# Design review: a minibinder against a YCII-related domain-containing protein

Target, a YCII-related domain-containing protein from Actinomycetota: MKYMLIMRATQEAAEASQEMDFEEIINAMGAYNESLMDAGVLLAGEGLADAEEGFVVDFDAETPIVTDGPYGETHELFNGFWILEVASKEEAAQWASRAPLGPGSKLEVRRVTDECDFADFADNEYVQKEEGWREEQAARAEGKGAGGKG

Starting minibinder, 91 residues: SKREADERFVAEFLEERREFFRENAEFHYDIYEDRPRFDEEKLREYFEANFAGYFVFFKGKGIDSETLKLAKERYLELYEELLEEIKRERR

In silico complex, binder last:
């Protein structure tokens, strides 16, 4: 089962972290990531650049509007994430609880959808394409060409 | 004084979390012991790095720099005590 850990910071926590040596932040996140890799549960993990470097695309208007900077109504910024492959929700909670974060910080933990969530749409072209891509790659690796196109 | 109050706050904070620190040490000790080679230095580096979240919290509470330094030292001493207890139990 895959879970996404979403790292959020309040403004107070973000301001306090500026007092910290950036190398210490790198070491804290690196040590946690190494623990996840050593346990074989880390699928992906990235930090995000400053929200001021980003932009928002708003679809309310007749043509989408691009506005530089962070989403201005958000009080807790999305600063990074992990995706873990674990046996259960309980295991996901154990790993999330051991992140190098303290009081005032939060990890939002969400299950990543899988093929079981789309069972009612098994006939859908794109649902089938995602399932078939691995088989397609295996057929190409065999180098036969027999019926593998399609 | 403010420093004395800050020191009490830190001491109580760490003591309230002693059980979690022990569980955390056991969890990570077992991970590293299951690898091809046990590496206590990497485990200590993890414990030291893991203080980052508490540093952020204490700074947000206005704890002064000298008290923060002592807090880190106490935190690391506590983990050393817990690690030695775990090692004795697993031998």
């Amino acid at each position: 089962m895959k879970y996404m850990l979403i790292m959020r910071a309040t403004q107070e926590a973000a301001e306090a972290s500026q007092e910290m040596d950036f190398e210490e932040i790198i070491n804290a996140m690196g040590a946690y990531n190494e623990s996840l890799m050593d346990a074989g549960v880390l699928l992906a993990g990235e930090g995000l650049a400053d929200a001021e470097e980003g932009f928002v695309v708003d679809f309310d208007a007749e043509t989408p509007i691009v506005t530089d900077g962070p989403y201005g109504e958000t009080h807790e910024l999305f600063n990074g994430f992990w995706i873990l492959e674990v046996a259960s929700k309980e295991e996901a909670a154990q790993w999330a609880s051991r992140a190098p974060l303290g009081p005032g910080s939060k990890l939002e933990v969400r299950r990543v959808t899988d093929e079981c969530d789309f069972a009612d749409f098994a006939d859908n072209e794109y649902v089938q394409k995602e399932e078939g891509w691995r088989e397609e790659q295996a057929a190409r690796a065999e180098g036969k060409g027999a019926g593998g196109k399609g | 004084s403010k420093r004395e109050a800050d020191e009490r706050f830190v001491a109580e904070f760490l003591e309230e979390r002693r059980e979690f620190f022990r569980e955390n040490a056991e969890f990570h000790y077992d991970i590293y012991e299951d690898r091809p080679r046990f590496d206590e230095e990497k485990l200590r580096e993890y414990f030291e790095a893991n203080f980052a979240g508490y540093f952020v919290f204490f700074k947000g509470k206005g704890i002064d720099s000298e008290t923060l330094k002592l807090a880190k030292e106490r935190y690391l001493e506590l983990y050393e005590e817990l690690l030695e207890e775990i090692k004795r139990e697993r031998r």

The target site comprised a largely nonpolar patch (A16, M20, I25, A28), an acidic helical stretch (E34, S35, D38), and a helix bearing W95 and R98 that led into the P100–P103 loop. The binder met it mainly with helices 1 and 2. Below, residues are the binder's unless marked as the target's, and the parent is the best design so far.

All structures were predicted, and each substitution's effect was inferred from the computed interface rather than measured.

## Round 1: R35K/A49G

R35K/A49G came out ahead in the prediction and became the parent. Loop residue K35 kept arginine's hydrogen bond to the backbone of target D38. In helix 2, glycine gave up most of alanine's contact with target A28, while Y46 gained contact with target Y32. Removing the methyl may have let the helix settle better.

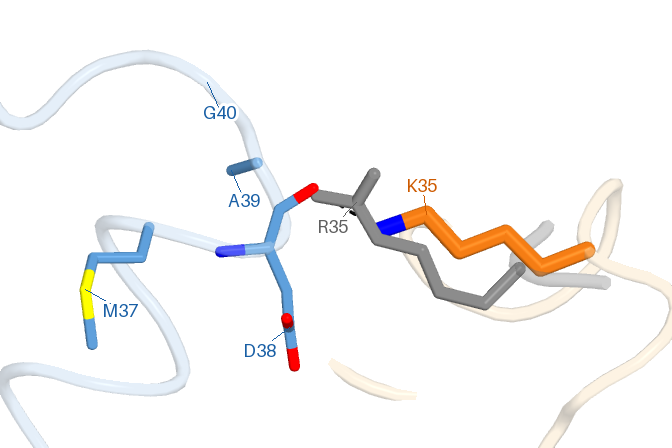
R35K near target D38 and A39, with the old side chain gray, the new one orange and target residues blue. Dashes in these pictures mark polar contacts in a single prediction; the description keeps to bonds found in a majority of the models.

## Round 2: N24I/N50V/F57Y

N24I/N50V/F57Y ranked far lower and was dropped. In the parent, N24 hydrogen-bonded to target R98, while N50 and F57 lay against target P100 and P103. Isoleucine's side chain cannot make that bond, but the variant could not be placed reliably, leaving the cause open.

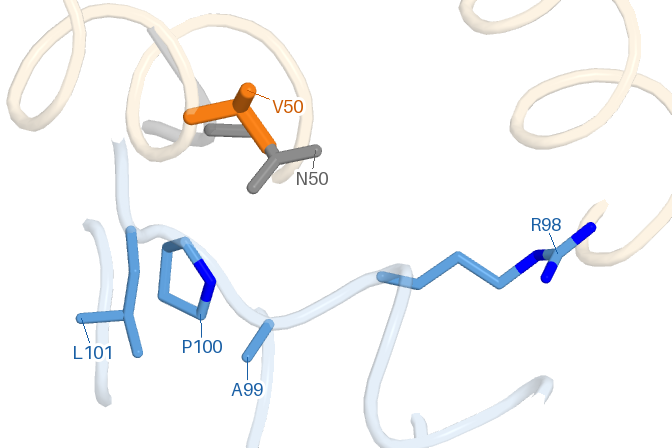
N50V beside target R98, A99 and P100.

## Round 3: F20Y/K42N

F20Y/K42N brought a large predicted loss, with no dependable model of the complex. It added a hydroxyl to the ring resting on target S97 and R98, and removed the charge behind K42's salt bridges to target E34 and D38. Either could have hurt.

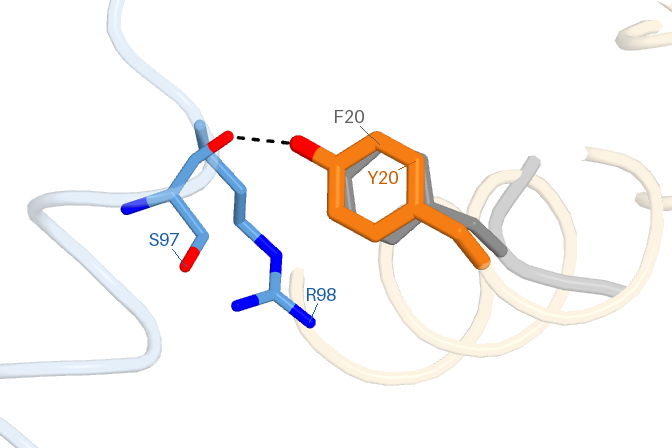
F20Y beside target S97 and R98.

## Round 4: G49A/V56I

G49A/V56I came out behind in the prediction. Alanine regained target A28, I56 traded target A13 for M20, and N24 lost its hydrogen bond to target R98. Together with round 1, this suggested that glycine suited position 49 better.

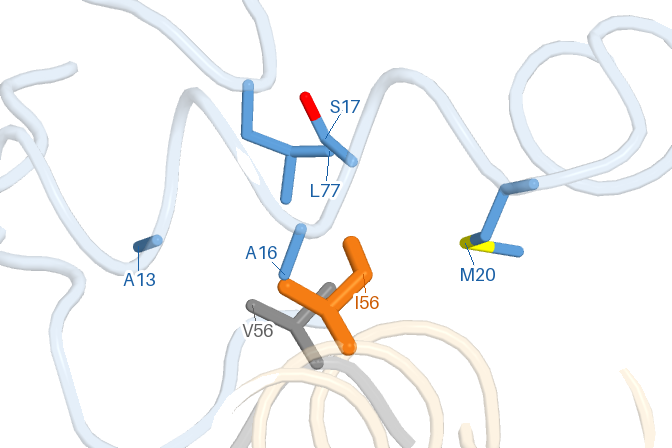
V56I among target A13, A16, S17 and M20.

## Round 5: H28L/N50E

The predicted effect of H28L/N50E was negative. L28 added contact with target W95, and E50 left target P100 for a salt bridge with target R98. Meanwhile F13 and F20 lost target P103 and S97, and K35 lost its hydrogen bond, perhaps outweighing the new charge pair.

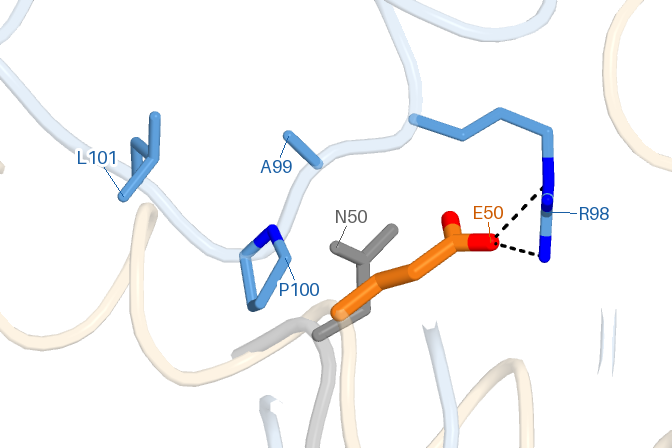
N50E near target R98 and P100.

## Round 6: N24I/G49A/F55L

With N24I/G49A/F55L, predicted affinity was much lower. I24 still touched target R98 but without a hydrogen bond, A49 only grazed the target, and L55 had less contact with target M20 than phenylalanine did. K35 and K42 also lost polar links to target D38. As in round 2, removing N24's amide was a plausible cost.

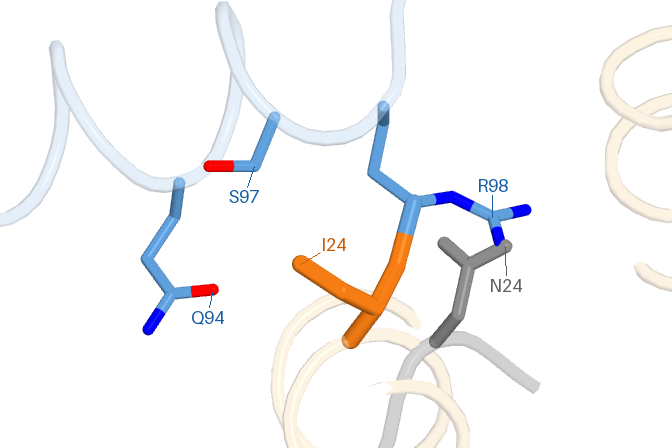
N24I near target Q94, S97 and R98.

## Round 7: I31L/Y54D/F57Q

I31L/Y54D/F57Q fell far behind in the prediction, and its placement was uncertain. I31 had touched target A39 and W95, while Y54 and F57 covered target G102 and P103. Aromatic rings stack well on proline, so their polar replacements probably removed useful packing.

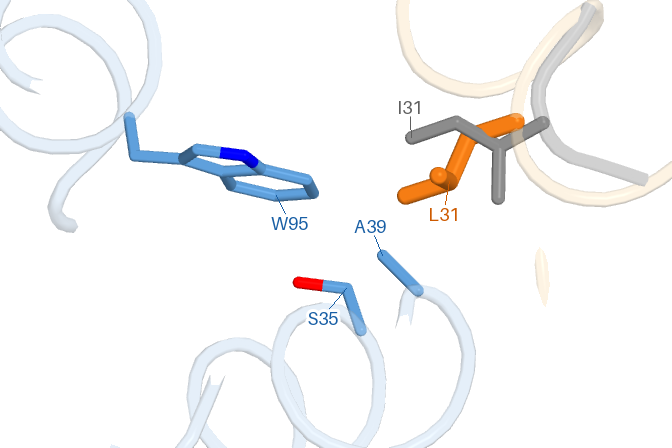
I31L, overlaid on the parent's pose, with target S35, A39 and W95.

## Round 8: N24Q/K35V

N24Q/K35V ranked far lower. The longer glutamine rearranged the hydrogen bonding at target R98 and reached the backbone of target S97. V35 let go of target D38, as did K42's salt bridge, and Y46 lost its bond to the target R98 backbone. Keeping an amide at 24 did not preserve the polar network.

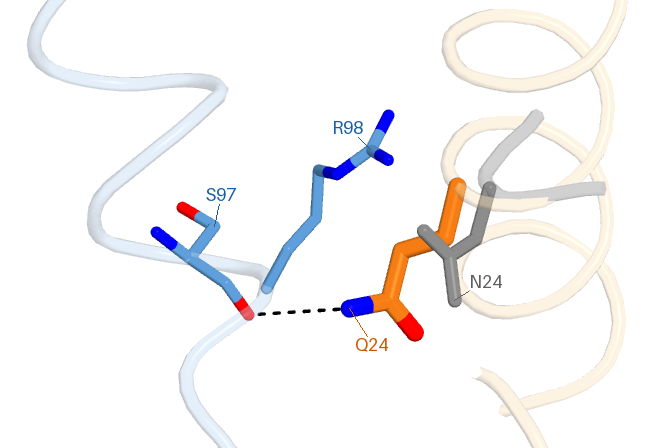
N24Q beside target S97 and R98.

## Round 9: D39F/A52V

D39F/A52V gave a predicted gain and was carried forward. In helix 2, V52 kept target M20 and added A28, plausibly filling the nonpolar patch better, although K35 lost its hydrogen bond. Position 39 made no lasting target contact either way, but an indirect contribution remained possible.

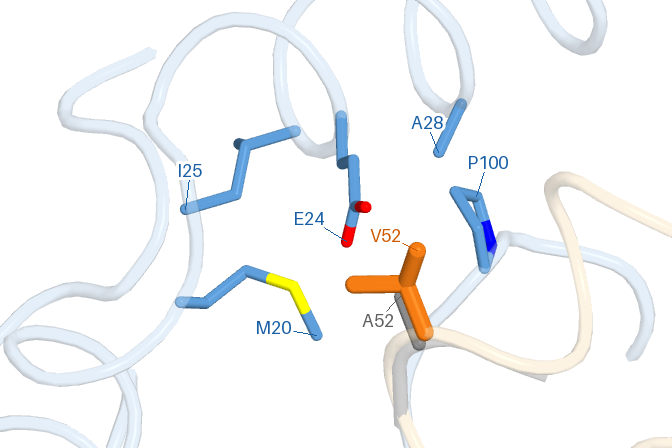
A52V among target M20, I25 and A28.

## Round 10: H28F/Y46I/F55L

H28F/Y46I/F55L ranked higher and became the parent. Where histidine had touched only target R98, F28 spanned target S35, W95 and R98, a good setting for an aromatic ring. I46 exchanged tyrosine's contacts with target Y32 and R98 for target S35, and L55 stayed on target M20. Shrinking residue 46 may have made room for F28, though neither was tested alone.

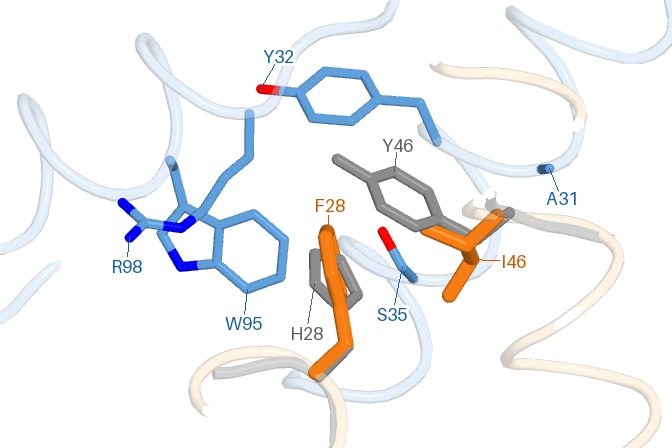
H28F and Y46I with target Y32, S35, W95 and R98.

## Round 11: F28Y/V56I/K59A

F28Y/V56I/K59A left the prediction essentially unchanged, so the parent stayed. Y28 retained target W95 and R98 but lost S35, I56 added target I25, and A59 drew away from target M20. Small packing gains and losses may have cancelled.

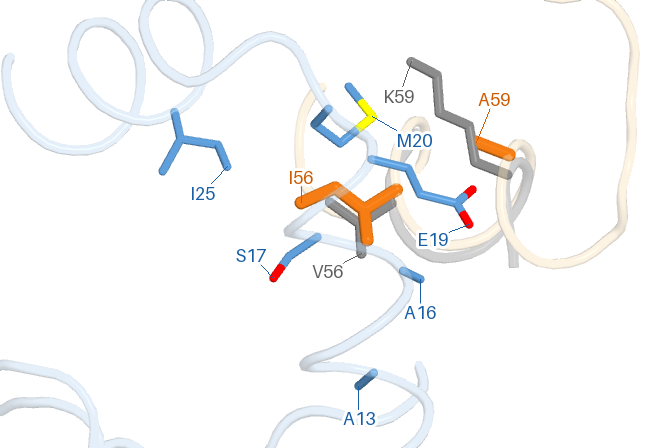
V56I and K59A near target A16, E19, M20 and I25.

## Round 12: N50F/F57E

The predicted effect of N50F/F57E was strongly negative. F50 rested on target R98, which asparagine had only brushed, but E57 left target P103, and F13 and Y54 lost that loop too. Putting a charge into this aromatic cluster probably disrupted it.

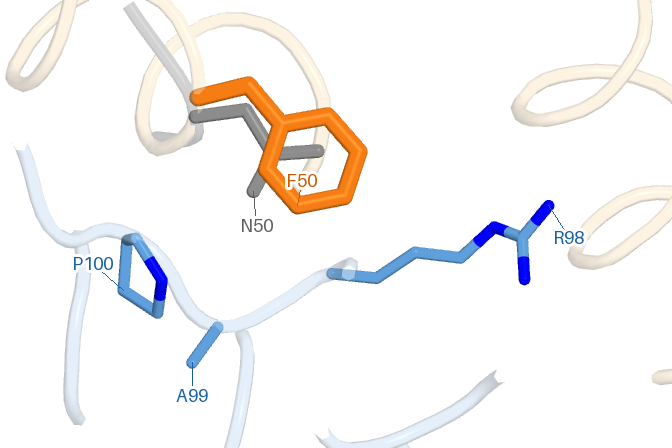
N50F beside target R98, A99 and P100.

## Round 13: F20H/K42R

F20H/K42R ranked about level with the parent and was not kept. H20 made lighter contact with target S97, while R42 kept the salt bridge to target E34 and added one to D38. Either positive residue seemed to suit this acidic stretch.

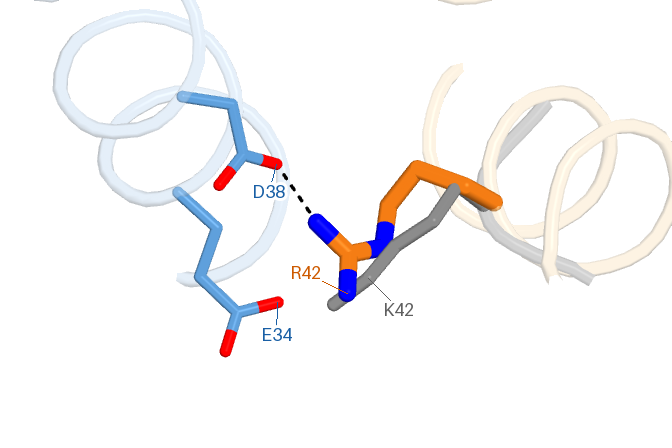
K42R with target E34 and D38.

## Round 14: Y32N/G49L

Y32N/G49L produced a predicted loss. The shorter N32 lost tyrosine's packing on target S35 and D38, and its hydrogen bond to the latter. L49 reached target N27 and A28, yet F28 lost target S35 and W95, suggesting that bulk at 49 shifted the binder.

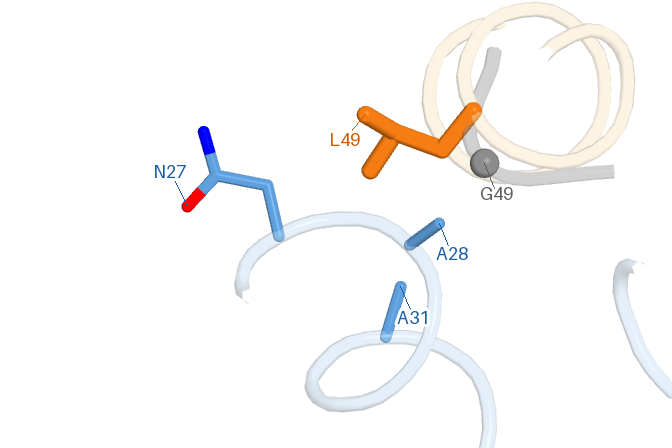
G49L near target N27, A28 and A31.

## Round 15: Y32P/K42N

Y32P/K42N came out far behind in the prediction, without a trustworthy bound arrangement. It removed the side chains that bonded to target D38 and E34, and proline may also have distorted helix 1.

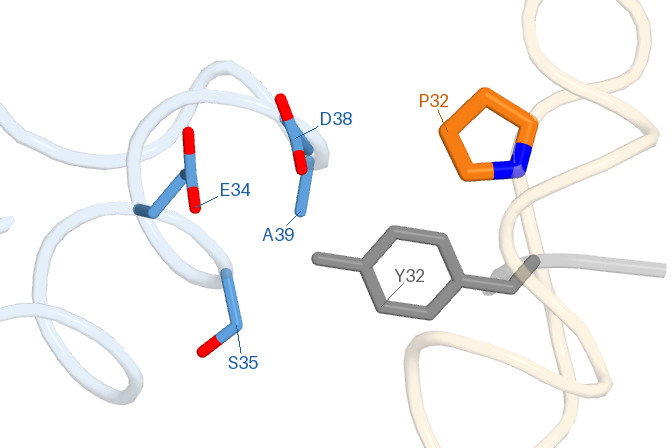
Y32P, overlaid on the parent's pose, with target E34, S35 and D38.

## Round 16: F13Y/K42P

Predicted affinity was lower for F13Y/K42P. Y13 only skimmed target P103, where phenylalanine had packed, and P42 lost the salt bridge to target E34. V52 and Y54 also shed contacts, possibly because proline disturbed helix 2.

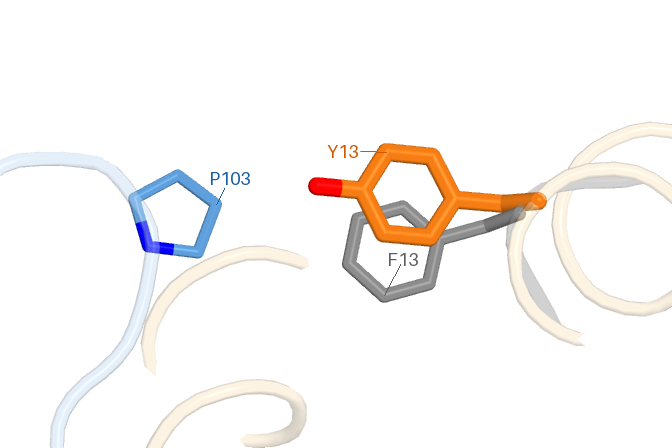
F13Y beside target P103.

## The final design

The round 10 design was the best overall and ranked far higher than the start. It carried H28F/R35K/D39F/Y46I/A49G/A52V/F55L.

Final sequence: SKREADERFVAEFLEERREFFRENAEFFYDIYEDKPRFFEEKLREIFEGNFVGYLVFFKGKGIDSETLKLAKERYLELYEELLEEIKRERR

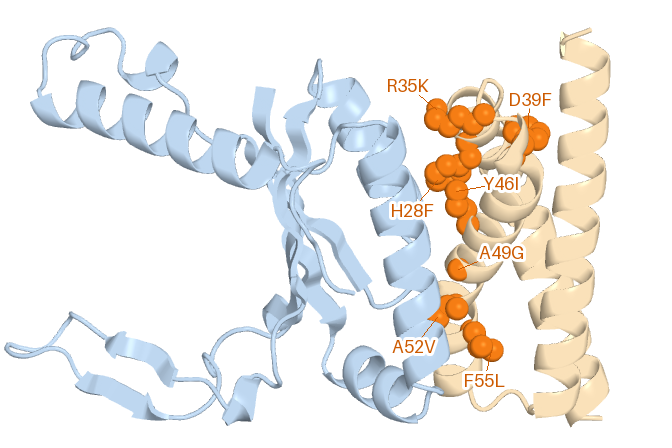
The final complex, with the target pale blue, the binder pale orange and side chains that differ from the start as orange spheres.

## What this target wants

Substitutions always came in groups, so these preferences are inferences. The predictions favored two sets of hydrophobic contacts: aromatic F13, Y54 and F57 around target P103, and F27, F28 and I31 around target W95. They also favored asparagine at 24 to bond with target R98, tyrosine at 32 to reach target D38, and lysine or arginine at 42 opposite target E34. Along the nonpolar patch around target M20, they favored aliphatic side chains at 52, 55 and 56, with glycine at 49.

Positions 20 and 59 appeared more tolerant. The predictions argued against polar replacements for the rings at 32, 54 and 57, replacing N24, removing the charge at 42, enlarging residue 49, and putting proline in either helix.